How does a small protein grip a surface where acidic groups, basic groups and hydrocarbon lie side by side? Charged groups give up water reluctantly and need polar partners in return, while nonpolar patches need a close fit. This site, on the strands and loops of the PH domain of zebrafish pleckstrin homology domain-containing family J member 1, asks both of a nanobody.

The target sequence is: PTQRAAELGMRGPKKGDVVKKRFVKLIVNFLFYFRTDEDEPIGALLLEQCRVEREDLQVFSIVFLDEAERKYLFECDSQEQCAEWIDAIIKASY

The starting nanobody is: QVQLQESGGGLVQPGGSLRLSCAASGTDISKSVMGWYRQAPGKERELVASINTFGKEAYAESVEGRFTISRDNVKNTLYLQMNSLKPEDTAMYYCRDVYEDSWGQGTQVTVSS

The predicted pose of the binder on its target:
């Protein structure tokens, strides 16, 4: 079952990536992301060996512990939503 | 290279107002998350206000209702309007471009009678 879902701004870890709106779903320990209004995901992040950081009042990041330290950025609609996402991702990554 | 230059700080009495500016070059602030942070002596730097890529503003509880963040995309300048200033607002204020992880050098705000 989906633990949390919302439309967030999302930026991938590659140079030149830009923020785009994505529908983001947390399911168990996966974070799936979708183009708006589509059922097929663009991709998924397995929440293992990662850390979640608050970058700003409405921005959190997920950093994966590999050589490249892949970093994904997420923009929320409120600081409350940001805190809720951070808490949920931390719990899912145990 | 990204450069951020704060201005507008100074000495003001409690209840007064100041407007801080952060002029940016080498980056388009409309395509980033921009924020104001502050650091008082002996304390850790803290988030004060931010504006995201989509224009959504957020404020620390301690300043909500008194401070307003805004940006001028034509001048590529970020602002912080500070009203009803209190002595506890005394700090060095910094502008940050979150996506570039770039900081300005700061502008001092001192609220004292």
């Amino acid at each position: 079952p989906t633990q949390r879902a919302a439309e967030l701004g999302m930026r991938g870890p590659k140079k030149g990536d830009v923020v785009k709106k994505r529908f983001v779903k947390l399911i168990v320990n996966f974070l799936f992301y979708f183009r708006t209004d589509e059922d097929e995901p663009i991709g998924a992040l397995l929440l293992e060996q990662c850390r979640v950081e608050r970058e700003d009042l409405q921005v959190f990041s997920i950093v994966f512990l590999d050589e490249a330290e892949r970093k994904y950025l997420f923009e929320c609609d409120s600081q409350e939503q940001c805190a809720e996402w951070i808490d949920a991702i931390i719990k899912a990554s145990y | 290279q990204v450069q951020l230059q704060e201005s507008g700080g100074g000495l003001v009495q409690p209840g007064g107002s100041l407007r801080l500016s952060c002029a940016a070059s080498g980056t388009d602030i409309s395509k980033s998350v921009m924020g104001w942070y502050r650091q008082a002596p002996g304390k850790e730097r803290e988030l004060v206000a931010s504006i995201n890529t989509f224009g959504k503003e957020a404020y620390a509880e301690s300043v909500e209702g008194r401070f307003t963040i805004s940006r001028d995309n034509v001048k590529n300048t970020l602002y912080l309007q500070m009203n009803s200033l209190k002595p506890e607002d005394t700090a060095m204020y910094y502008c940050r471009d979150v996506y570039e992880d770039s900081w300005g050098q700061g502008t001092q705000v001192t609220v004292s009678s």

Numbering runs sequentially along each chain, without an antibody scheme, and residues are the binder's unless assigned to the target. Every structure and outcome here is a computed prediction, untested by experiment. Each mutant is compared with the parent sequence, the best design so far.

We begin with aspartate in place of Glu57 in CDR2 and histidine in place of Val98 in CDR3. Predicted binding is enhanced. Position 57 only grazes target Gln58 either way. Val98 rests on target Asp56, whereas His98 lies against target Glu55, perhaps a better match for a polar ring. Ala58 gains contact with target Gln79, but Arg96 loses its salt bridge and hydrogen bond to target Glu55, and Tyr99 stops packing on target Glu75. Neither mutation can be credited alone, and both enter the parent sequence.

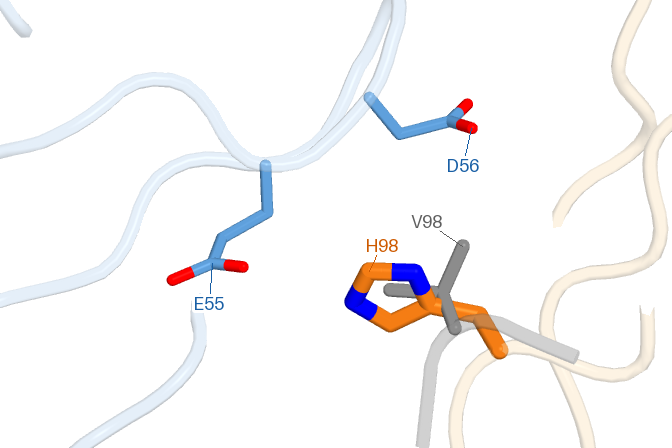
Histidine in place of Val98 near target Glu55 and Asp56, with the old side chain gray, the new one orange and target residues blue. The close-ups each come from a single predicted structure, whose polar contacts are dashed; only those that persist from model to model count as bonds in the text.

Isoleucine in place of Val33 in CDR1, with valine in place of His98, is expected to weaken binding greatly. No reliable bound structure emerges. Val33 fits against target Asp56, Val59 and Glu75, and since the starting design accommodates Val98, crowding by isoleucine is a reasonable suspicion.

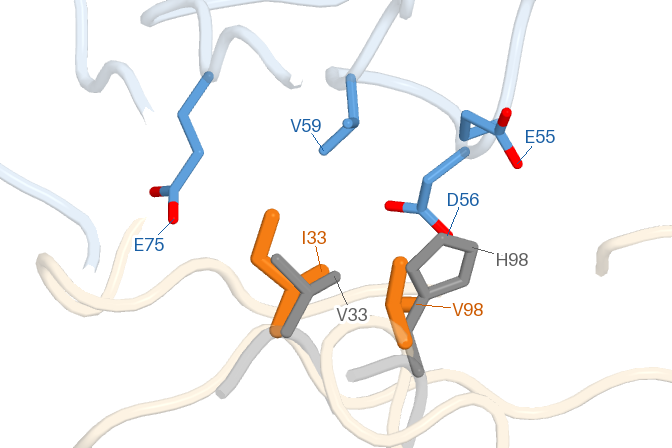
Isoleucine in place of Val33 and valine in place of His98, with target Glu55, Asp56, Val59 and Glu75.

With arginine in place of Thr53 and tyrosine in place of Phe54, both in CDR2, the modelled hold on the target is much weaker. The binder's placement becomes uncertain. In the parent sequence, Thr53 hydrogen-bonds to target Glu75 through both backbone and side chain, and Phe54 covers target Gly9, Val19 and Lys21. Arginine complements glutamate in charge but may be too long here.

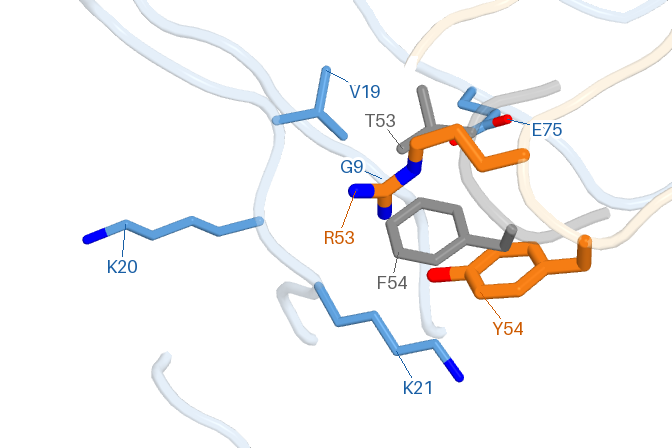
Arginine in place of Thr53 and tyrosine in place of Phe54, with target Gly9, Val19, Lys21 and Glu75.

Given threonine in place of Val33 and asparagine in place of Phe54, affinity will probably fall steeply. No convincing complex forms. Both mutations make a packing side chain polar, and asparagine offers little to replace the ring against target Val19.

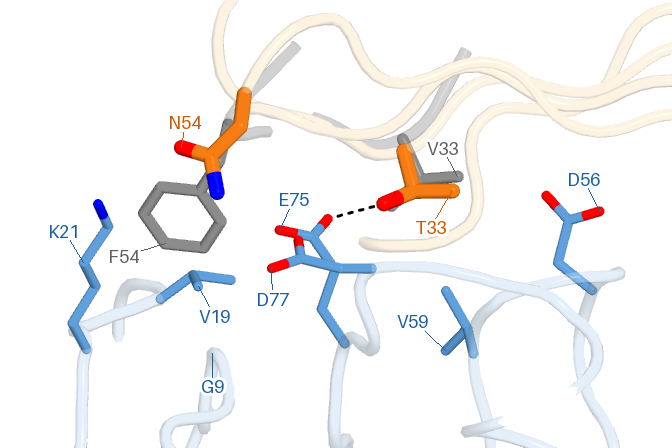
Threonine in place of Val33 and asparagine in place of Phe54, with target Val19, Lys21, Val59 and Glu75.

For leucine in place of Tyr59 in CDR2 and tryptophan in place of Tyr99 in CDR3, predicted affinity sinks far below that of the parent sequence. Leu59 keeps the backbone hydrogen bond to target Gln79. Trp99 retains tyrosine's contacts with target Arg11, Val19, Leu73 and Glu75, adding packing on Val59 and Glu75 and a backbone bond to Arg11. However, Val33 and Ser50 both lose target Asp56. Extra contacts in one place need not improve the whole.

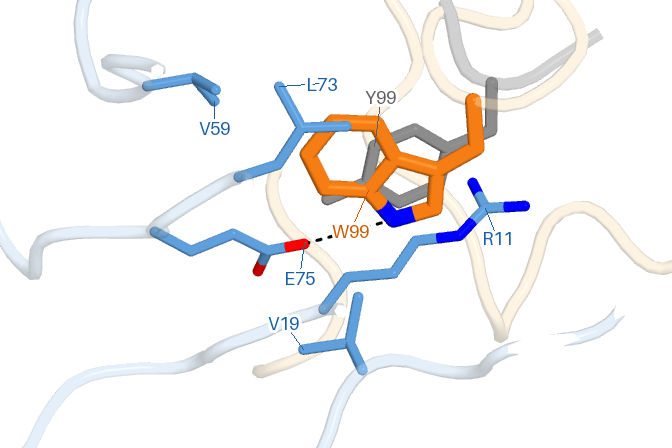
Tryptophan in place of Tyr99, with target Arg11, Val19, Val59, Leu73 and Glu75.

Here we examine arginine in place of Ser50 and asparagine in place of Asp57, both in CDR2. Predicted binding is sharply diminished, with no dependable docking arrangement. Ser50 hydrogen-bonds to target Asp56, and a gap that suits serine may not admit arginine.

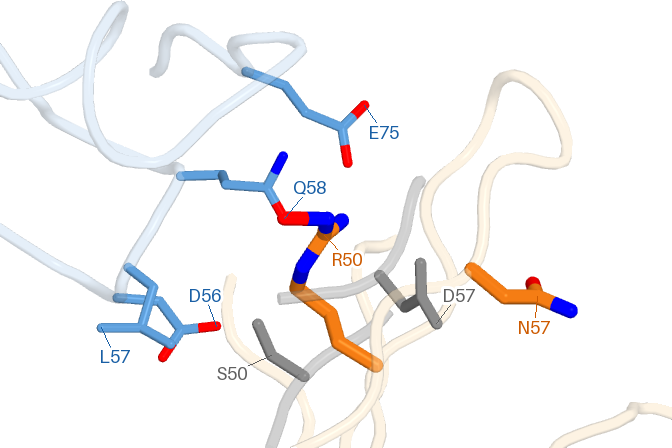
Arginine in place of Ser50 and asparagine in place of Asp57, with target Asp56, Leu57 and Gln58.

Lysine in place of Thr53, with serine in place of Tyr59, is expected to weaken binding severely. The complex is left undefined. Serine could still supply a backbone bond to target Gln79, but flexible lysine is unlikely to reproduce threonine's short reach to target Glu75.

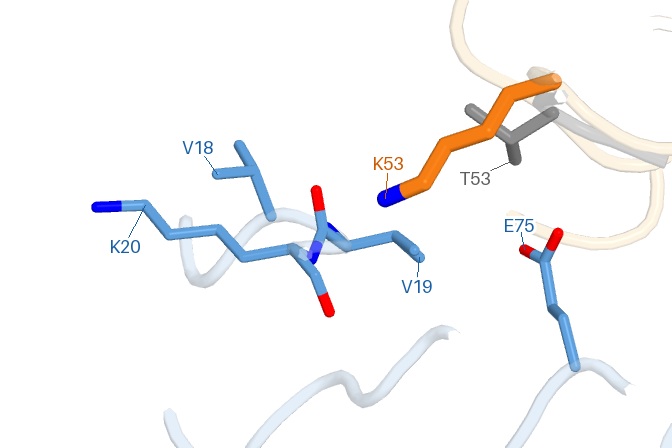
Lysine in place of Thr53, laid onto the parent sequence's pose, with target Val19 and Glu75.

In the mutant with aspartate in place of Lys31 and threonine in place of Val33, both in CDR1, the computed grip is far weaker. No trustworthy structure results. Lys31 has no lasting target contact, but aspartate may be repelled by this partly acidic site, and threonine puts a hydroxyl where valine meets target Val59.

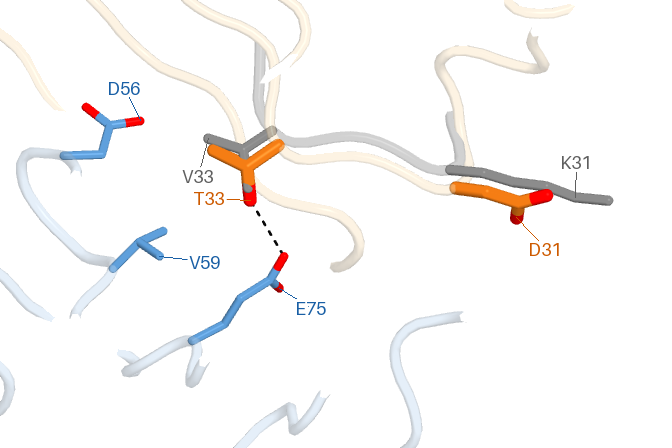
Aspartate in place of Lys31 and threonine in place of Val33, with target Asp56, Val59 and Glu75.

With asparagine in place of Ser50 and leucine in place of Tyr59, affinity will probably drop a long way. Their hydrogen bonds to target Asp56 and Gln79 survive, while Val33 loses packing on the former and Ala58 on the latter. These modest changes do not readily explain so large a decline.

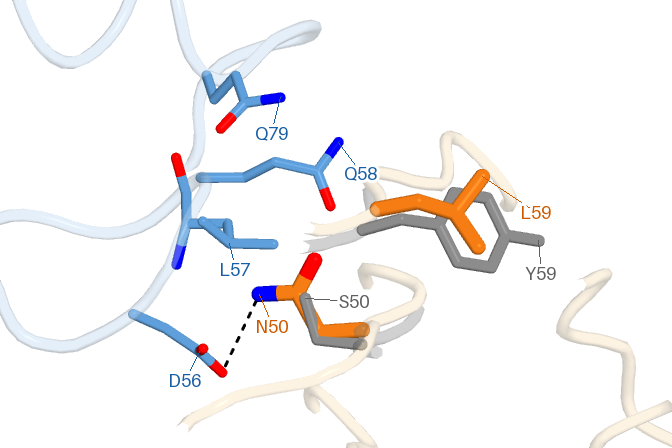
Asparagine in place of Ser50 and leucine in place of Tyr59, with target Asp56, Leu57, Gln58 and Gln79.

For arginine in place of Asn52 and valine in place of Ala58, both in CDR2, expected affinity lies well below that of the parent sequence. The binder finds no settled position. Asn52 hydrogen-bonds to the backbone of target Cys76, and Ala58 nestles against target Leu57, Gln58 and Gln79. Added bulk could disturb either fit.

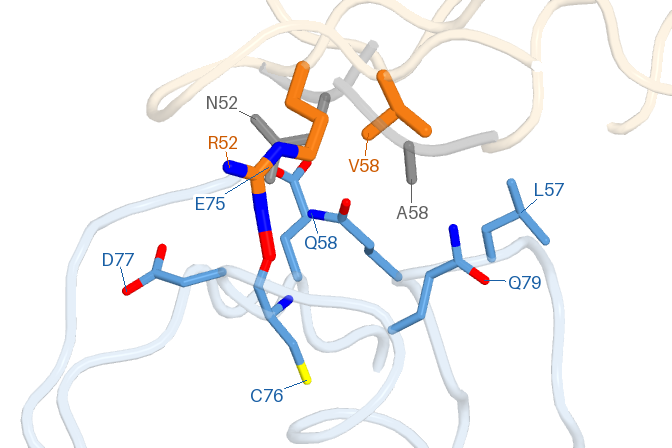
Arginine in place of Asn52 and valine in place of Ala58, with target Leu57, Gln58, Cys76 and Gln79.

Consider histidine in place of both Lys56 and Ala58 in CDR2. Predicted binding is greatly diminished, and no credible complex remains. Lys56 makes a backbone hydrogen bond to target Gln58 and lies along target Asp77. Histidine shortens that side chain and largely removes its charge, while at position 58 it may simply not fit.

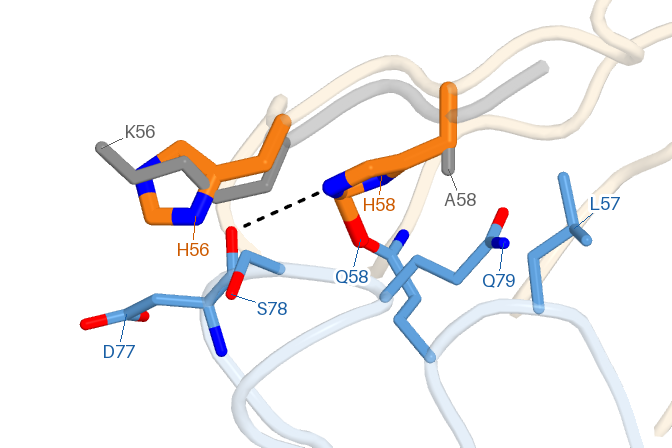
Histidine in place of Lys56 and Ala58, with target Leu57, Gln58, Asp77 and Gln79.

Histidine in place of Thr53, with leucine in place of Tyr59, is expected to weaken binding drastically. The bound arrangement is unresolved. Other Leu59 mutants still dock, which suggests that histidine is a poor substitute for the hydroxyl beside target Glu75.

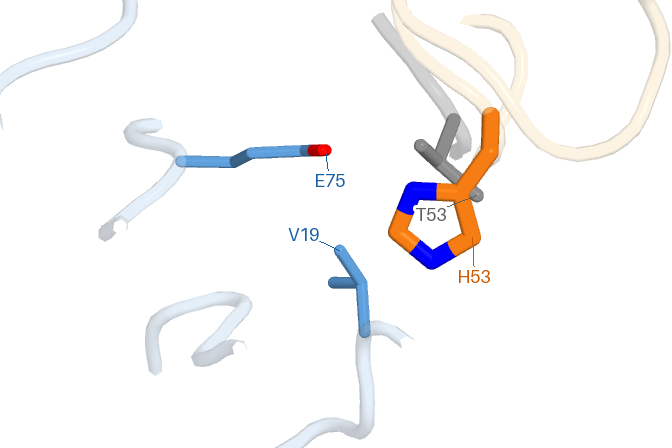
Histidine in place of Thr53, with target Val19 and Glu75.

With histidine in place of Val33 and arginine in place of Ala58, the predicted hold is much weaker. No clear binding mode appears. Both mutations put large polar groups where small hydrocarbons pack, against target Val59 and Leu57 respectively, so crowding is plausible.

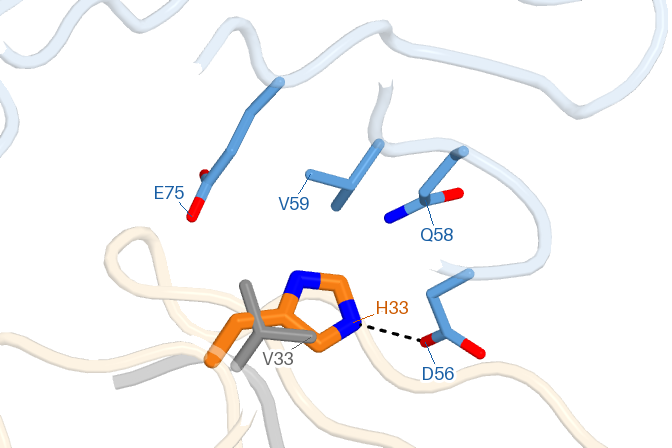
Histidine in place of Val33, with target Asp56, Gln58, Val59 and Glu75.

Given leucine in place of Phe54 and proline in place of Tyr59, affinity will probably decrease substantially. Leu54 only brushes the target and no longer packs on its Val19. Proline, lacking an amide hydrogen, loses the backbone bond to target Gln79. Ser50 gains a bond to target Gln58 and Thr53 packs on target Glu75, but Val33 and Ala58 each lose a contact.

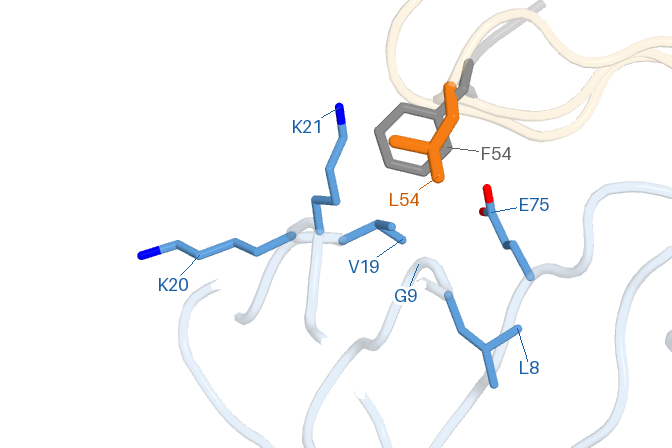
Leucine in place of Phe54, with target Gly9, Val19, Lys21 and Glu75.

For glutamine in place of Phe54 and glycine in place of Asp57, predicted affinity falls far short of the parent sequence's. Gln54 merely skims target Lys21 and Glu75, and position 57 stays peripheral. Thr53 gains packing on target Glu75 and Lys56 a bond to the backbone of target Asp77, while Ala58 loses target Gln79. The missing ring seems costly, though glycine may also loosen the loop.

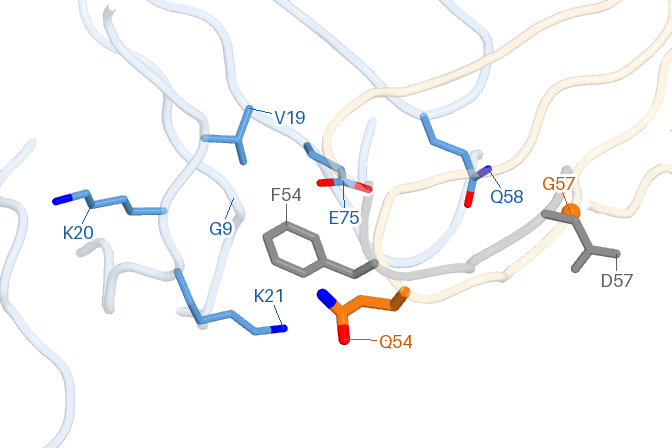
Glutamine in place of Phe54 and glycine in place of Asp57, with target Val19, Lys21, Gln58 and Glu75.

Here we examine tryptophan in place of Phe54 and asparagine in place of Tyr59. Predicted binding is enhanced. Trp54 keeps target Gly9, Val19 and Lys21 and extends to Lys20 and Glu75, while Asn59 preserves the backbone bond to target Gln79. Thr53 gains packing on target Val19, and Val33 loses target Asp56. A broad ring plausibly suits the exposed glycine and the lysines' hydrocarbon stems, although its contribution is not isolated. Both mutations join the parent sequence.

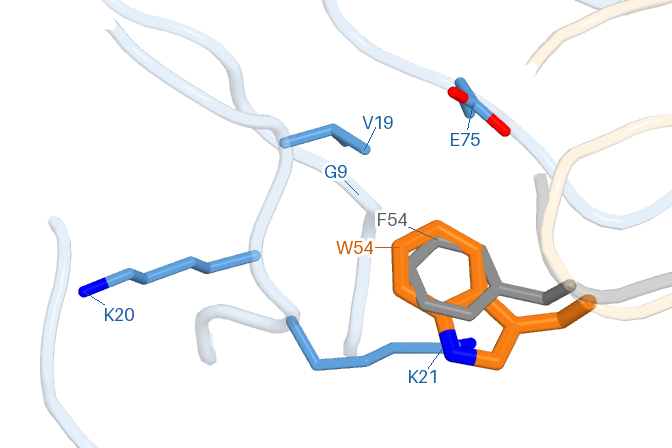
Tryptophan in place of Phe54, with target Gly9, Val19, Lys20, Lys21 and Glu75.

Tyrosine in place of Thr53, with valine in place of Asn59, is expected to weaken binding greatly. No reliable complex is found. Tyrosine has a hydroxyl, but carries it on a ring that may overfill threonine's space by target Val19 and Glu75.

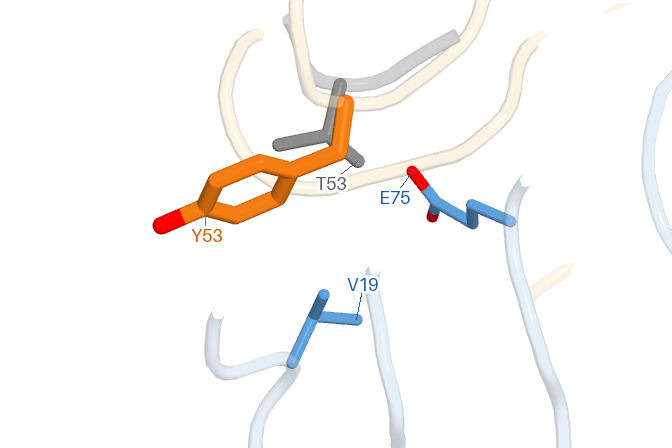
Tyrosine in place of Thr53, with target Val19 and Glu75.

With aspartate in place of both Thr53 and Ala58, the modelled hold is far weaker. The binder's position is again uncertain. Asp53 would face the like charge of target Glu75, and Asp58 would press a carboxylate against target Leu57.

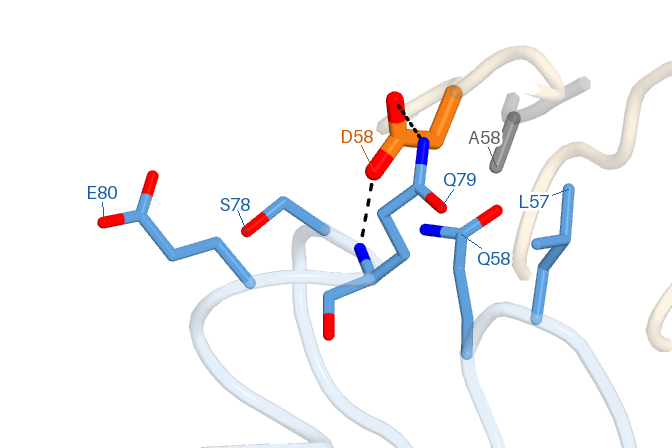
Aspartate in place of Ala58, with target Leu57, Gln58 and Gln79.

Given arginine in place of Thr53 and leucine in place of Asp57, affinity will probably plunge. No dependable structure emerges. Position 57 scarcely meets the target, so disruption of threonine's bonds to target Glu75 is the likelier cause.

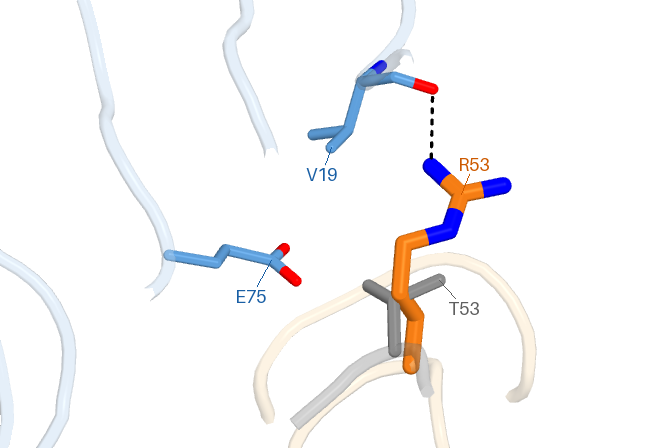
Arginine in place of Thr53, with target Val19 and Glu75.

The best design carries Trp54, Asp57, Asn59 and His98. It is predicted to bind far better than the starting nanobody, with a confidently modelled interface.

Its sequence is: QVQLQESGGGLVQPGGSLRLSCAASGTDISKSVMGWYRQAPGKERELVASINTWGKDANAESVEGRFTISRDNVKNTLYLQMNSLKPEDTAMYYCRDHYEDSWGQGTQVTVSS

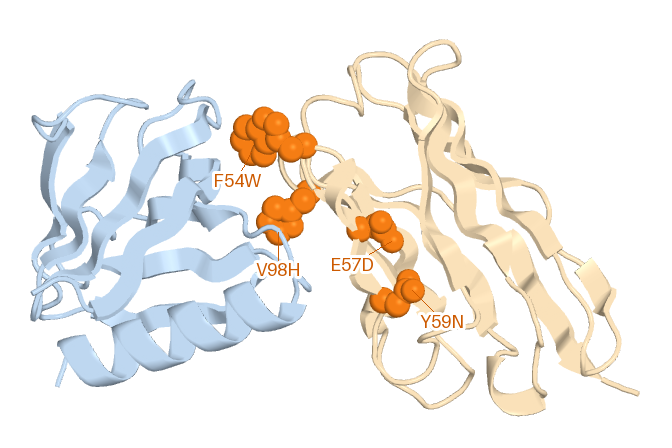
The whole final complex, with the target pale blue, the binder pale orange and side chains that differ from the start as orange spheres.

For this target, the predictions favor an interface carried mainly by CDR2. Position 54 wants a broad aromatic ring over target Gly9, Val19, Lys20 and Lys21. Short polar side chains supply hydrogen bonds: Ser50 to target Asp56, Asn52 to target Cys76 and Thr53 to target Glu75. Lys56 and position 59 bond through their backbones, though keeping that bond at 59 does not guarantee a good outcome. Val33 and Ala58 appear best left small and nonpolar. Framework Leu47 packs on target Asp56 and Leu57, His98 on target Glu55, and Tyr99 on target Arg11, Val19 and Leu73.

The predictions argue against replacing Thr53, adding bulk at 33, 50, 52 or 58, removing the ring at 54, or putting proline at 59. Because the mutations come in pairs, each preference is an inference, but together they favor close fit and well-placed hydrogen bonds over long basic side chains aimed at the target's acids.